# Mutating a minibinder against a Nitrosocosmicus universal stress protein

A tyrosine, the second of an adjacent pair on a helix, is the most distinctive residue of the site studied here. It belongs to the target, a universal stress protein from Nitrosocosmicus, against which a 74-residue, three-helix minibinder was modelled. All structures and binding effects described here were computed, and none was measured.

Target sequence: MSEEISKIMVGIDGSEASIKAVRKVLDMAKKYSAEVIAIHISLIPYYLRRLPQSGWEELRAYDDEQMKIWLKNIMIEANEKNIHFKALVKETTSSIVNEIIRSADAENIDLIVLGSTGKSRLDRMLVGSVAQGVMTNAKCSVLVVR

Starting binder sequence: MPYFDALSPAVRRVMTRLIIALRRYRRLKLSLDDDDPRVQRVLRELDRLLDEVDRIGSREEMDIVYREIRDVVR

A model of the two together, with the target as the first chain:
Amino acid sequence: MSEEISKIMVGIDGSEASIKAVRKVLDMAKKYSAEVIAIHISLIPYYLRRLPQSGWEELRAYDDEQMKIWLKNIMIEANEKNIHFKALVKETTSSIVNEIIRSADAENIDLIVLGSTGKSRLDRMLVGSVAQGVMTNAKCSVLVVR
Amino acid sequence: MPYFDALSPAVRRVMTRLIIALRRYRRLKLSLDDDDPRVQRVLRELDRLLDEVDRIGSREEMDIVYREIRDVVR
């Protein structure tokens, strides 16, 4: 049935709130027998090309490794629950809102899940703006997890 | 900030402005593309600040700069 939830995308930024949101998404995915895609939007690479090459590659490598650490226990949990889970890291010149929407469209996502808070104090004050922008422009359902 | 004591006063001033500009960049990028004039203005400020710290910073100070950038932009 076309209204059933079969693919869920969840935004992550490494905050405790976003990791908790991923775990809640795993519980939902088990109930709906849905696939889960976790997405992280990286803002680092483009404008920092002016840094020396070694510094640039170090920042990029660190971001990839942190993603693996953030999701290590989540991936184990997903496997134990027989949930198909994958993670994407996207670099973009677009806004975070536009990149989430574009990625959800490309992956045929039925539900986008976002945390209500971010990594830093400033990010926590602004996360509502991402959720609002995604809710306004997404073609699928959007859930904000508190 | 333990790393702040390792920086010369001139590098500390530039680092402070760099962190402010990076945080503004992240805020704008929540909803704006790089093409937006407000984003471009901050990117030009970032370029100026990176040029300045490259001119005045030691190799050791630059390692601190990279660490702070990493923590802010992620």
């Amino acid at each position: 049935m076309s209204e059933e939830i079969s693919k869920i995308m969840v935004g992550i930024d490494g905050s405790e709130a976003s990791i908790k949101a991923v775990r809640k998404v795993l519980d939902m995915a088990k109930k709906y027998s849905a696939e889960v895609i976790a997405i992280h939007i990286s803002l680092i690479p483009y404008y920092l090309r002016r840094l020396p090459q070694s510094g640039w590659e170090e920042l990029r490598a660190y971001d990839d490794e942190q993603m693996k650490i953030w999701l290590k226990n989540i991936m184990i949990e997903a496997n134990e629950k027989n949930i198909h889970f994958k993670a994407l890291v996207k670099e973009t010149t677009s806004s975070i809102v536009n990149e989430i929407i574009r990625s959800a469209d490309a992956e045929n996502i039925d539900l986008i899940v976002l945390g209500s808070t971010g990594k830093s104090r400033l990010d926590r004050m602004l996360v509502g703006s991402v959720a609002q922008g995604v809710m306004t422009n997404a073609k699928c359902s959007v859930l904000v997890v508190r | 900030m333990p790393y702040f004591d390792a920086l010369s006063p001139a590098v500390r001033r530039v680092m402070t402005r760099l962190i402010i500009a990076l945080r503004r960049y992240r805020r704008l990028k929540l909803s704006l593309d790089d093409d937006d004039p407000r984003v471009q203005r901050v990117l030009r400020e970032l370029d100026r600040l990176l040029d300045e710290v490259d001119r005045i910073g030691s190799r050791e100070e630059m390692d601190i700069v990279y660490r702070e950038i990493r923590d802010v932009v992620r």

In the starting model, the binder's first and second helices met target Tyr47. The end of its first helix and the following loop ran along target Thr93 to Asn98, while its third helix reached target Gly55, Leu59 and Tyr62. This design was the initial running best, and each trial mutated the running best and was compared with it.

## Y25W/D34I

The Y25W/D34I variant was predicted to bind worse and was dropped. Binder Tyr25, in the first helix, had rested against target Tyr47, and loop residue Asp34 had touched target Thr93 and shared a backbone hydrogen bond with it. The variant could not be placed reliably, so the effects of the larger ring and the lost charge remained unresolved.

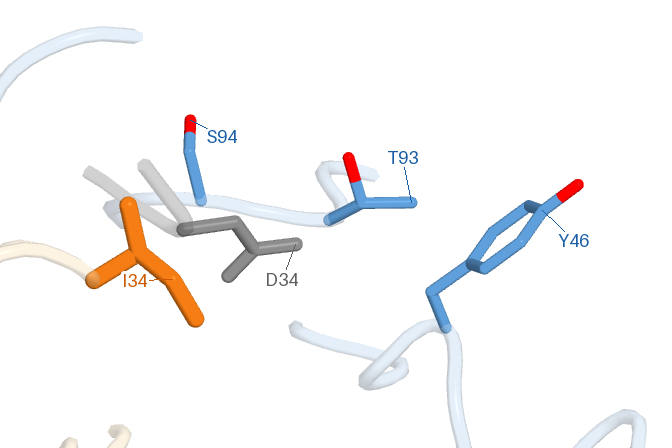
D34I near target Tyr46, Thr93 and Ser94, with the old side chain in gray, the new one in orange and target residues in blue. The close-ups each come from a single predicted structure, whose polar contacts are dashed; only those that persist from model to model count as bonds in the text.

## L30M/Y66D

L30M/Y66D underperformed in silico and was discarded. In the first helix, binder Leu30 had contacted target Leu126 and Val130 and bonded through its backbone to Val97; in the third, binder Tyr66 had covered target Gly55. A more flexible chain and a new charge may suit these contacts poorly, but no trustworthy pose emerged to test that idea.

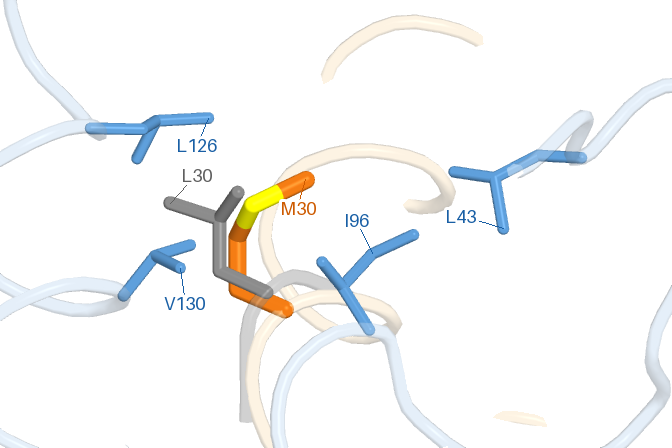
L30M with target Leu43, Ile96, Leu126 and Val130.

## S31T

S31T gave a better predicted binder and became the running best. At the end of the first helix, binder Ser31 had only grazed target Ser95, whereas threonine also brushed Val97 and Ser129. The added methyl group may have filled a little space while preserving the hydroxyl. These contacts were faint, however, and binder Leu43 lost touch with target Tyr47, so the explanation is tentative.

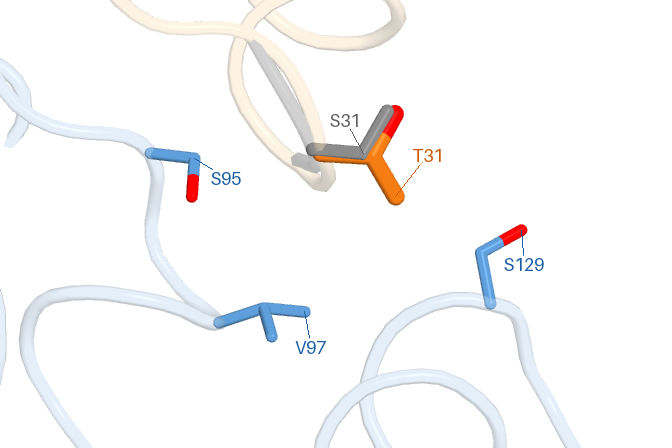
S31T with target Ser95, Val97 and Ser129.

## T31S/D34E

With T31S/D34E, the design was predicted to bind worse, and Thr31 and Asp34 stayed. The pair undid the previous mutation and lengthened the binder's loop acid beside target Thr93. Keeping the charge was not enough in this combination, although the pose was too uncertain to show what had changed.

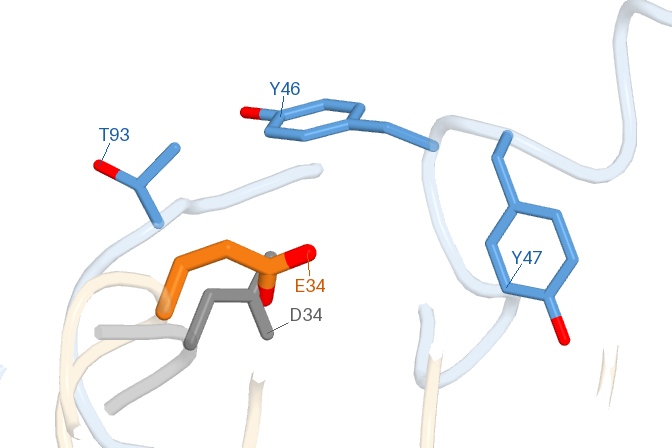
D34E with target Tyr46, Tyr47 and Thr93.

## L50F

L50F left predicted binding about the same and was not adopted. Binder Leu50, in the second helix, had touched target Leu51, and phenylalanine reached Arg50 as well. An aromatic ring can lie favorably against arginine, but the broader contact brought no evident benefit here.

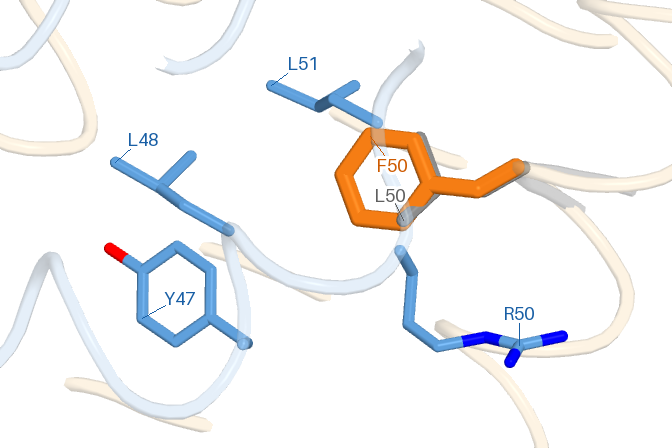
L50F with target Tyr47, Leu48, Arg50 and Leu51.

## K29I/D34L

K29I/D34L was a far poorer predicted binder and was rejected. Binder Lys29, late in the first helix, had lain against target Leu43, hydrogen-bonded to the backbone of Thr93 and Ser94, and paired its own backbone with Ile96. The mutations made two charged residues near target Thr93 hydrophobic, plausibly depriving that loop of polar partners. No dependable pose was obtained.

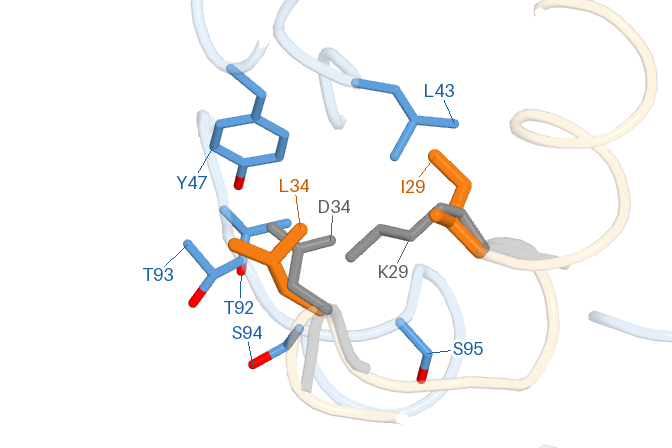
K29I/D34L laid onto the earlier design's pose, with target Leu43, Tyr47 and Thr92 to Ser95.

## D33E

Predicted binding was essentially unchanged by D33E, which was not retained. In the binder's loop, Asp33 had touched target Ser94 and hydrogen-bonded to Asn98 and the Ser95 backbone. The longer glutamate kept these contacts and added a bond to the Ser95 side chain. Binder Lys29 and Asp34 lost backbone bonds to the same target loop, perhaps cancelling the gain.

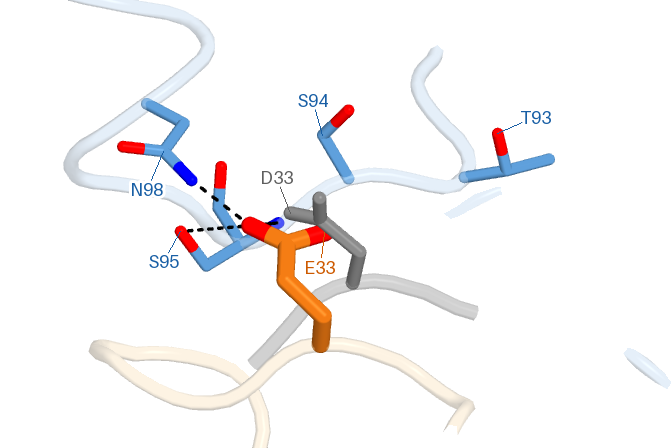
D33E with target Thr93, Ser94, Ser95 and Asn98.

## D33E/R70L

The D33E/R70L pair outperformed the running best in silico, and both mutations were carried forward. Binder Glu33 now hydrogen-bonded to target Ser94, Ser95 and Asn98. In the third helix, binder Arg70 had lain against target Leu59 and Tyr62, whereas leucine settled on Leu51 and Gly55, a surface suited to a nonpolar side chain. Since D33E alone had been neutral, R70L probably made the difference, though it may have needed the glutamate.

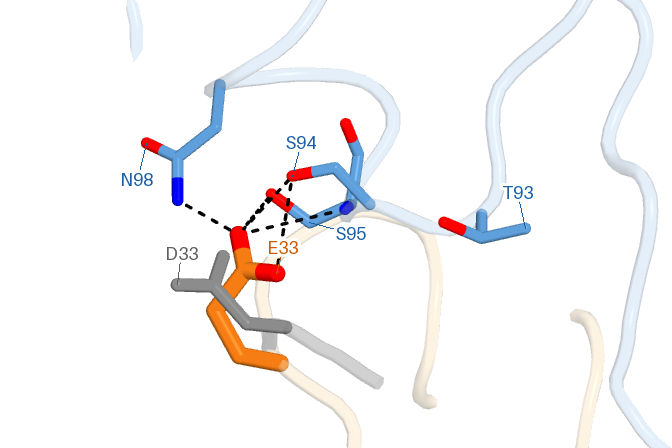
D33E, from the double mutant, with target Thr93, Ser94, Ser95 and Asn98.

## L22A/L50F

L22A/L50F was predicted to bind better and became the running best. Binder residue 22, in the first helix, still touched target Tyr47 as alanine. Binder Phe50 spanned target Tyr47, Arg50 and Leu51, where leucine had by then met only Arg50. Binder Tyr25 also gained a hydrogen bond to the target Tyr46 backbone, and binder Asp47 a salt bridge to target Arg49. Alanine may have made room around target Tyr47, but L22A was never tested alone.

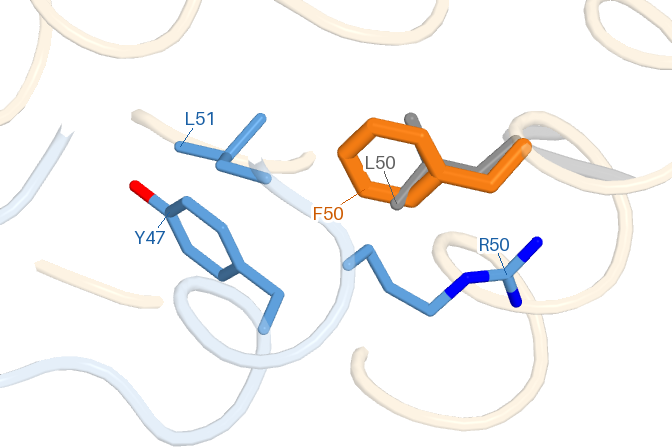
L50F with target Tyr47, Arg50 and Leu51.

## K29H/L70I

A far poorer predicted binder resulted from K29H/L70I, and it was set aside. Histidine lacks the reach with which binder Lys29 had bonded to the target Thr93 backbone. Isoleucine branches closer to the helix than binder Leu70, which had fitted against target Leu51 and Gly55. Without a credible pose, neither difference could be singled out.

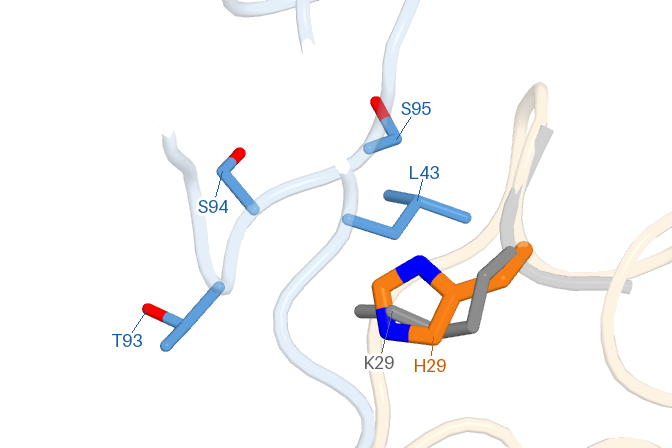
K29H with target Leu43, Thr93, Ser94 and Ser95.

## K29A

K29A was predicted to bind far worse, so the lysine remained. Binder Ala29 still touched target Leu43 and kept the backbone bond to Ile96, even adding one to Ser95, but the bond from this position to Thr93 vanished. Binder Glu33 also lost part of its hold on target Ser94 and Ser95. This single mutation suggested that the lysine's long chain and terminal amine mattered beyond the backbone pairing.

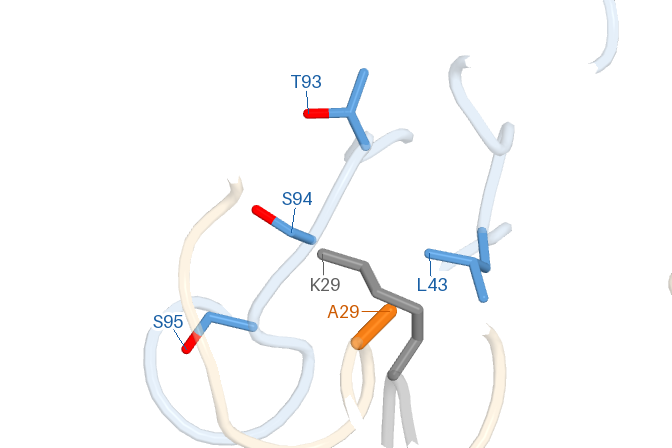
K29A with target Leu43, Thr93, Ser94 and Ser95.

## E33S/L70F

E33S/L70F underperformed by a wide margin in silico and was not kept. Binder Ser33 touched target Ser94 but made none of glutamate's hydrogen bonds, presumably being too short. Binder Phe70 left target Leu51 and Gly55 for Leu59, Tyr62 and Asp63, while binder Ala22 and Tyr25 came away from target Tyr47. Either mutation could have caused the decline.

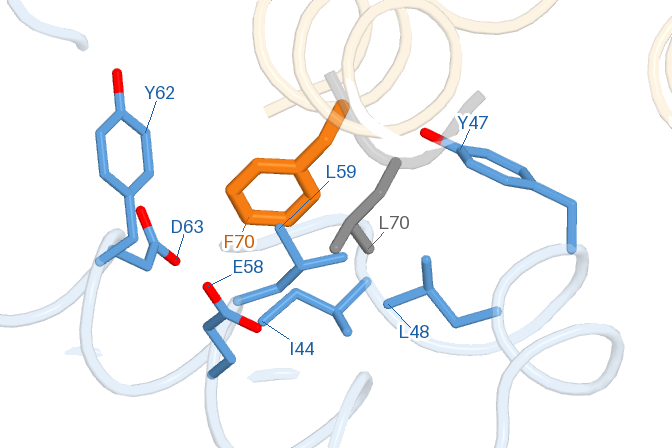
L70F with target Ile44, Tyr47, Leu48, Glu58, Leu59, Tyr62 and Asp63.

## I69V

The conservative mutation I69V gave a far poorer predicted binder and was discarded. Binder residue 69, in the third helix, touched target Tyr47 both before and after. However, binder Ala22 lost that tyrosine, binder Phe50 lost target Leu51, and the salt bridge from binder Asp47 to target Arg49 broke. Isoleucine's shape may therefore have helped seat the whole target helix.

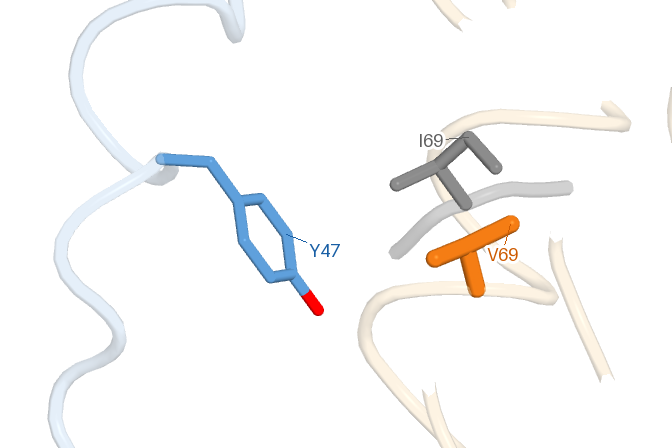
I69V with target Tyr47.

## V73I

V73I was predicted to bind worse and was dropped. Near the end of the third helix, binder Val73 had contacted target Pro45 and Leu59; isoleucine instead met Leu43, Pro45 and Tyr47. Binder Ala22 and Tyr25 lost their contacts with target Tyr47, and Tyr25 its hydrogen bond, as though the added bulk had crowded them away.

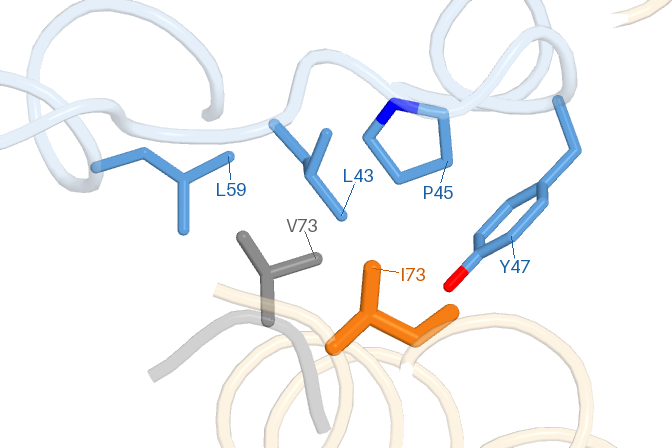
V73I with target Leu43, Pro45, Tyr47 and Leu59.

## L46F/V73A

L46F/V73A proved a better predicted binder and became the running best. In the second helix, binder Phe46 kept leucine's contact with target Tyr47 and added Arg50, both good partners for an aromatic ring. Binder Ala73 retained only target Leu59. Binder Ile69 gained target Leu51, while binder Phe50 gave up that residue and Tyr47. Adding bulk on one helix and removing it from another may have improved the fit, but the contributions could not be separated.

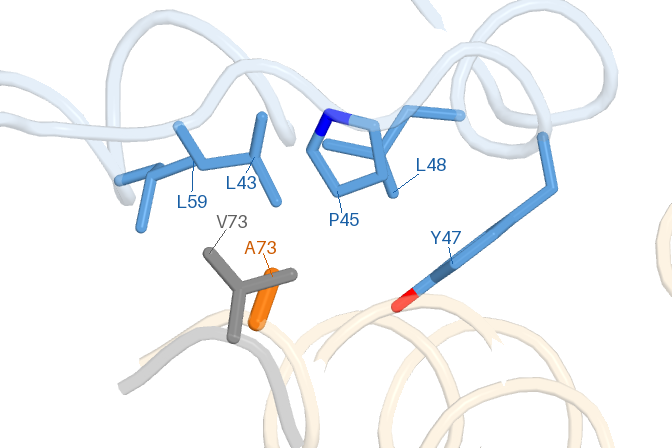
V73A with target Leu43, Pro45, Tyr47, Leu48 and Leu59.

## L30P/I69M

The L30P/I69M variant was predicted to bind far worse and was rejected. Binder Pro30 kept the backbone bonds to target Ile96 and Val97 but lost Val130, and binder Lys29 lost its bond to Ile96, possibly because proline strained the helix end. Binder Met69 stayed on target Tyr47, adding a backbone hydrogen bond, but lost Leu51. As with I69V, binder Ala22 parted from that tyrosine.

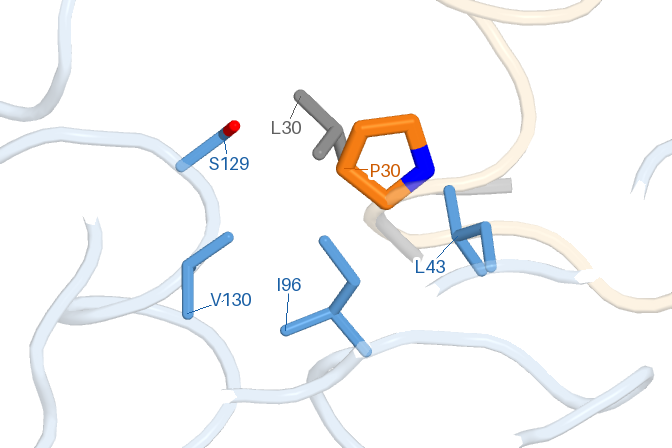
L30P with target Leu43, Ile96, Ser129 and Val130.

## K29M/L70F

In silico, K29M/L70F greatly underperformed the running best, which was retained. Binder Met29 preserved the contact with target Leu43 but, lacking an amine, made no bond to Thr93. Binder Glu33 again lost its bond to the target Ser95 backbone. Binder Phe70 touched target Gly55 and Glu58, just as leucine had. The resemblance to K29A pointed to the missing lysine, without excluding a cost from phenylalanine.

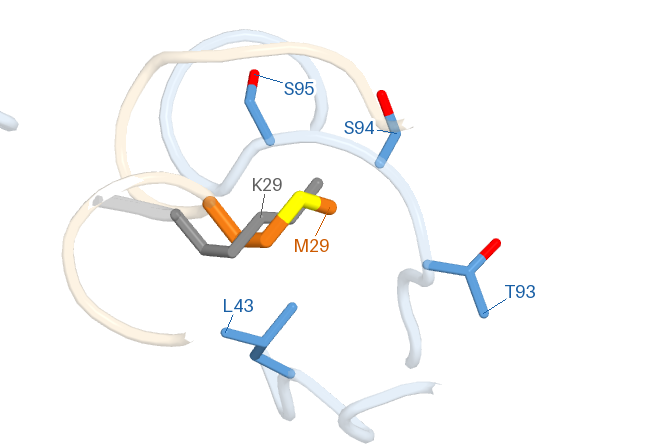
K29M with target Leu43, Thr93, Ser94 and Ser95.

## Y25W

Y25W by itself was a poorer predicted binder and was not adopted. Binder Trp25 kept tyrosine's contacts with target Pro45 and Tyr47 and added Leu43, but lost the hydrogen bond to the Tyr46 backbone. The tyrosine hydroxyl was apparently worth more than a larger aromatic surface.

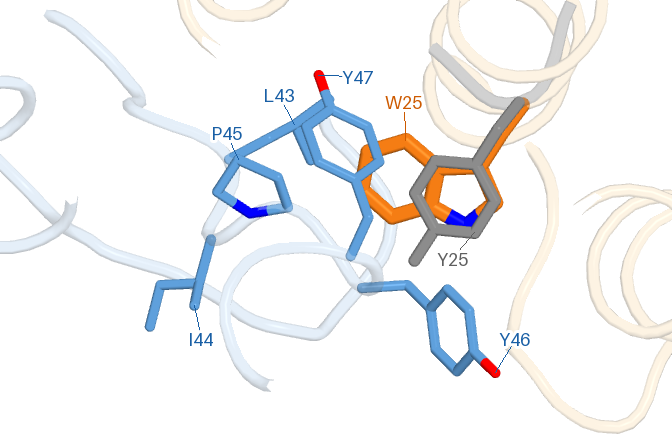
Y25W with target Leu43, Ile44, Pro45, Tyr46 and Tyr47.

## L43V/A73S

L43V/A73S was predicted to bind about as well as the running best and did not replace it. In the second helix, binder Val43 kept leucine's contact with target Tyr46 but lost Tyr47. Binder Ser73 stayed on target Leu59 and added a hydrogen bond to Tyr47. Gains and losses may have balanced, or both mutations may have mattered little.

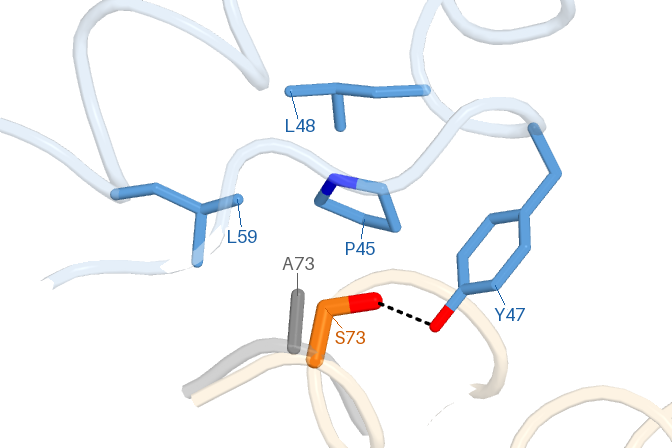
A73S with target Pro45, Tyr47, Leu48 and Leu59.

## The final design

The best design overall was the one obtained with L46F/V73A. It carried L22A/S31T/D33E/L46F/L50F/R70L/V73A, had a confidently modelled interface, and was predicted to bind far better than the starting design.

Final binder sequence: MPYFDALSPAVRRVMTRLIIAARRYRRLKLTLEDDDPRVQRVLREFDRLFDEVDRIGSREEMDIVYREILDVAR

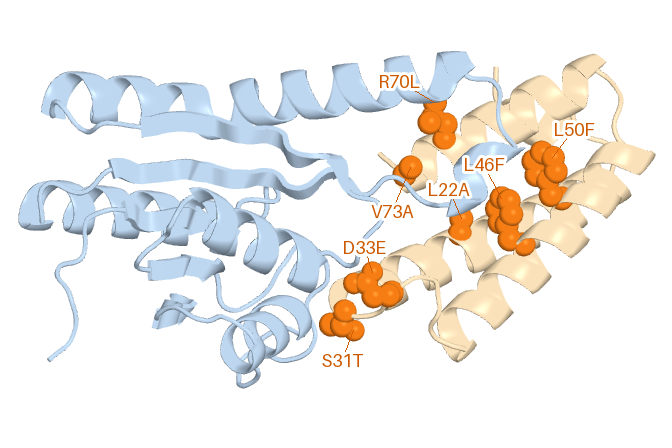
The final complex, with the target in pale blue, the binder in pale orange and the side chains that differ from the start as orange spheres.

## What the predictions favor at this site

Around target Tyr47, the predictions favor a closely fitted, largely nonpolar pocket. Binder Tyr25 supplies a ring and a hydrogen bond, and Ile69 a shape that valine could not replace. Small residues at binder positions 22 and 73 and phenylalanines at 46 and 50 complete the arrangement, although each was adopted as part of a pair. Binder Leu70 suits the surface near target Gly55, while binder Asp47 and Asp51 complement the target's arginines.

Along target Thr93 to Asn98, the predictions favor polar side chains with reach: lysine at binder position 29, and an acid at 33. Between them, Leu30 offers backbone hydrogen bonds and a nonpolar contact with target Val130, and Thr31 is preferred to serine.

The clearest mutations to avoid are removal of Lys29, shortening of Ile69, tryptophan at 25 and isoleucine at 73. Replacements of Leu30, Asp34, Tyr66 and Leu70, and serine at 33, were also disfavored, but only in combinations. Extra bulk did not reliably improve predicted binding, and appears useful only where it leaves the fit around target Tyr47 and the bonds to the target loop intact.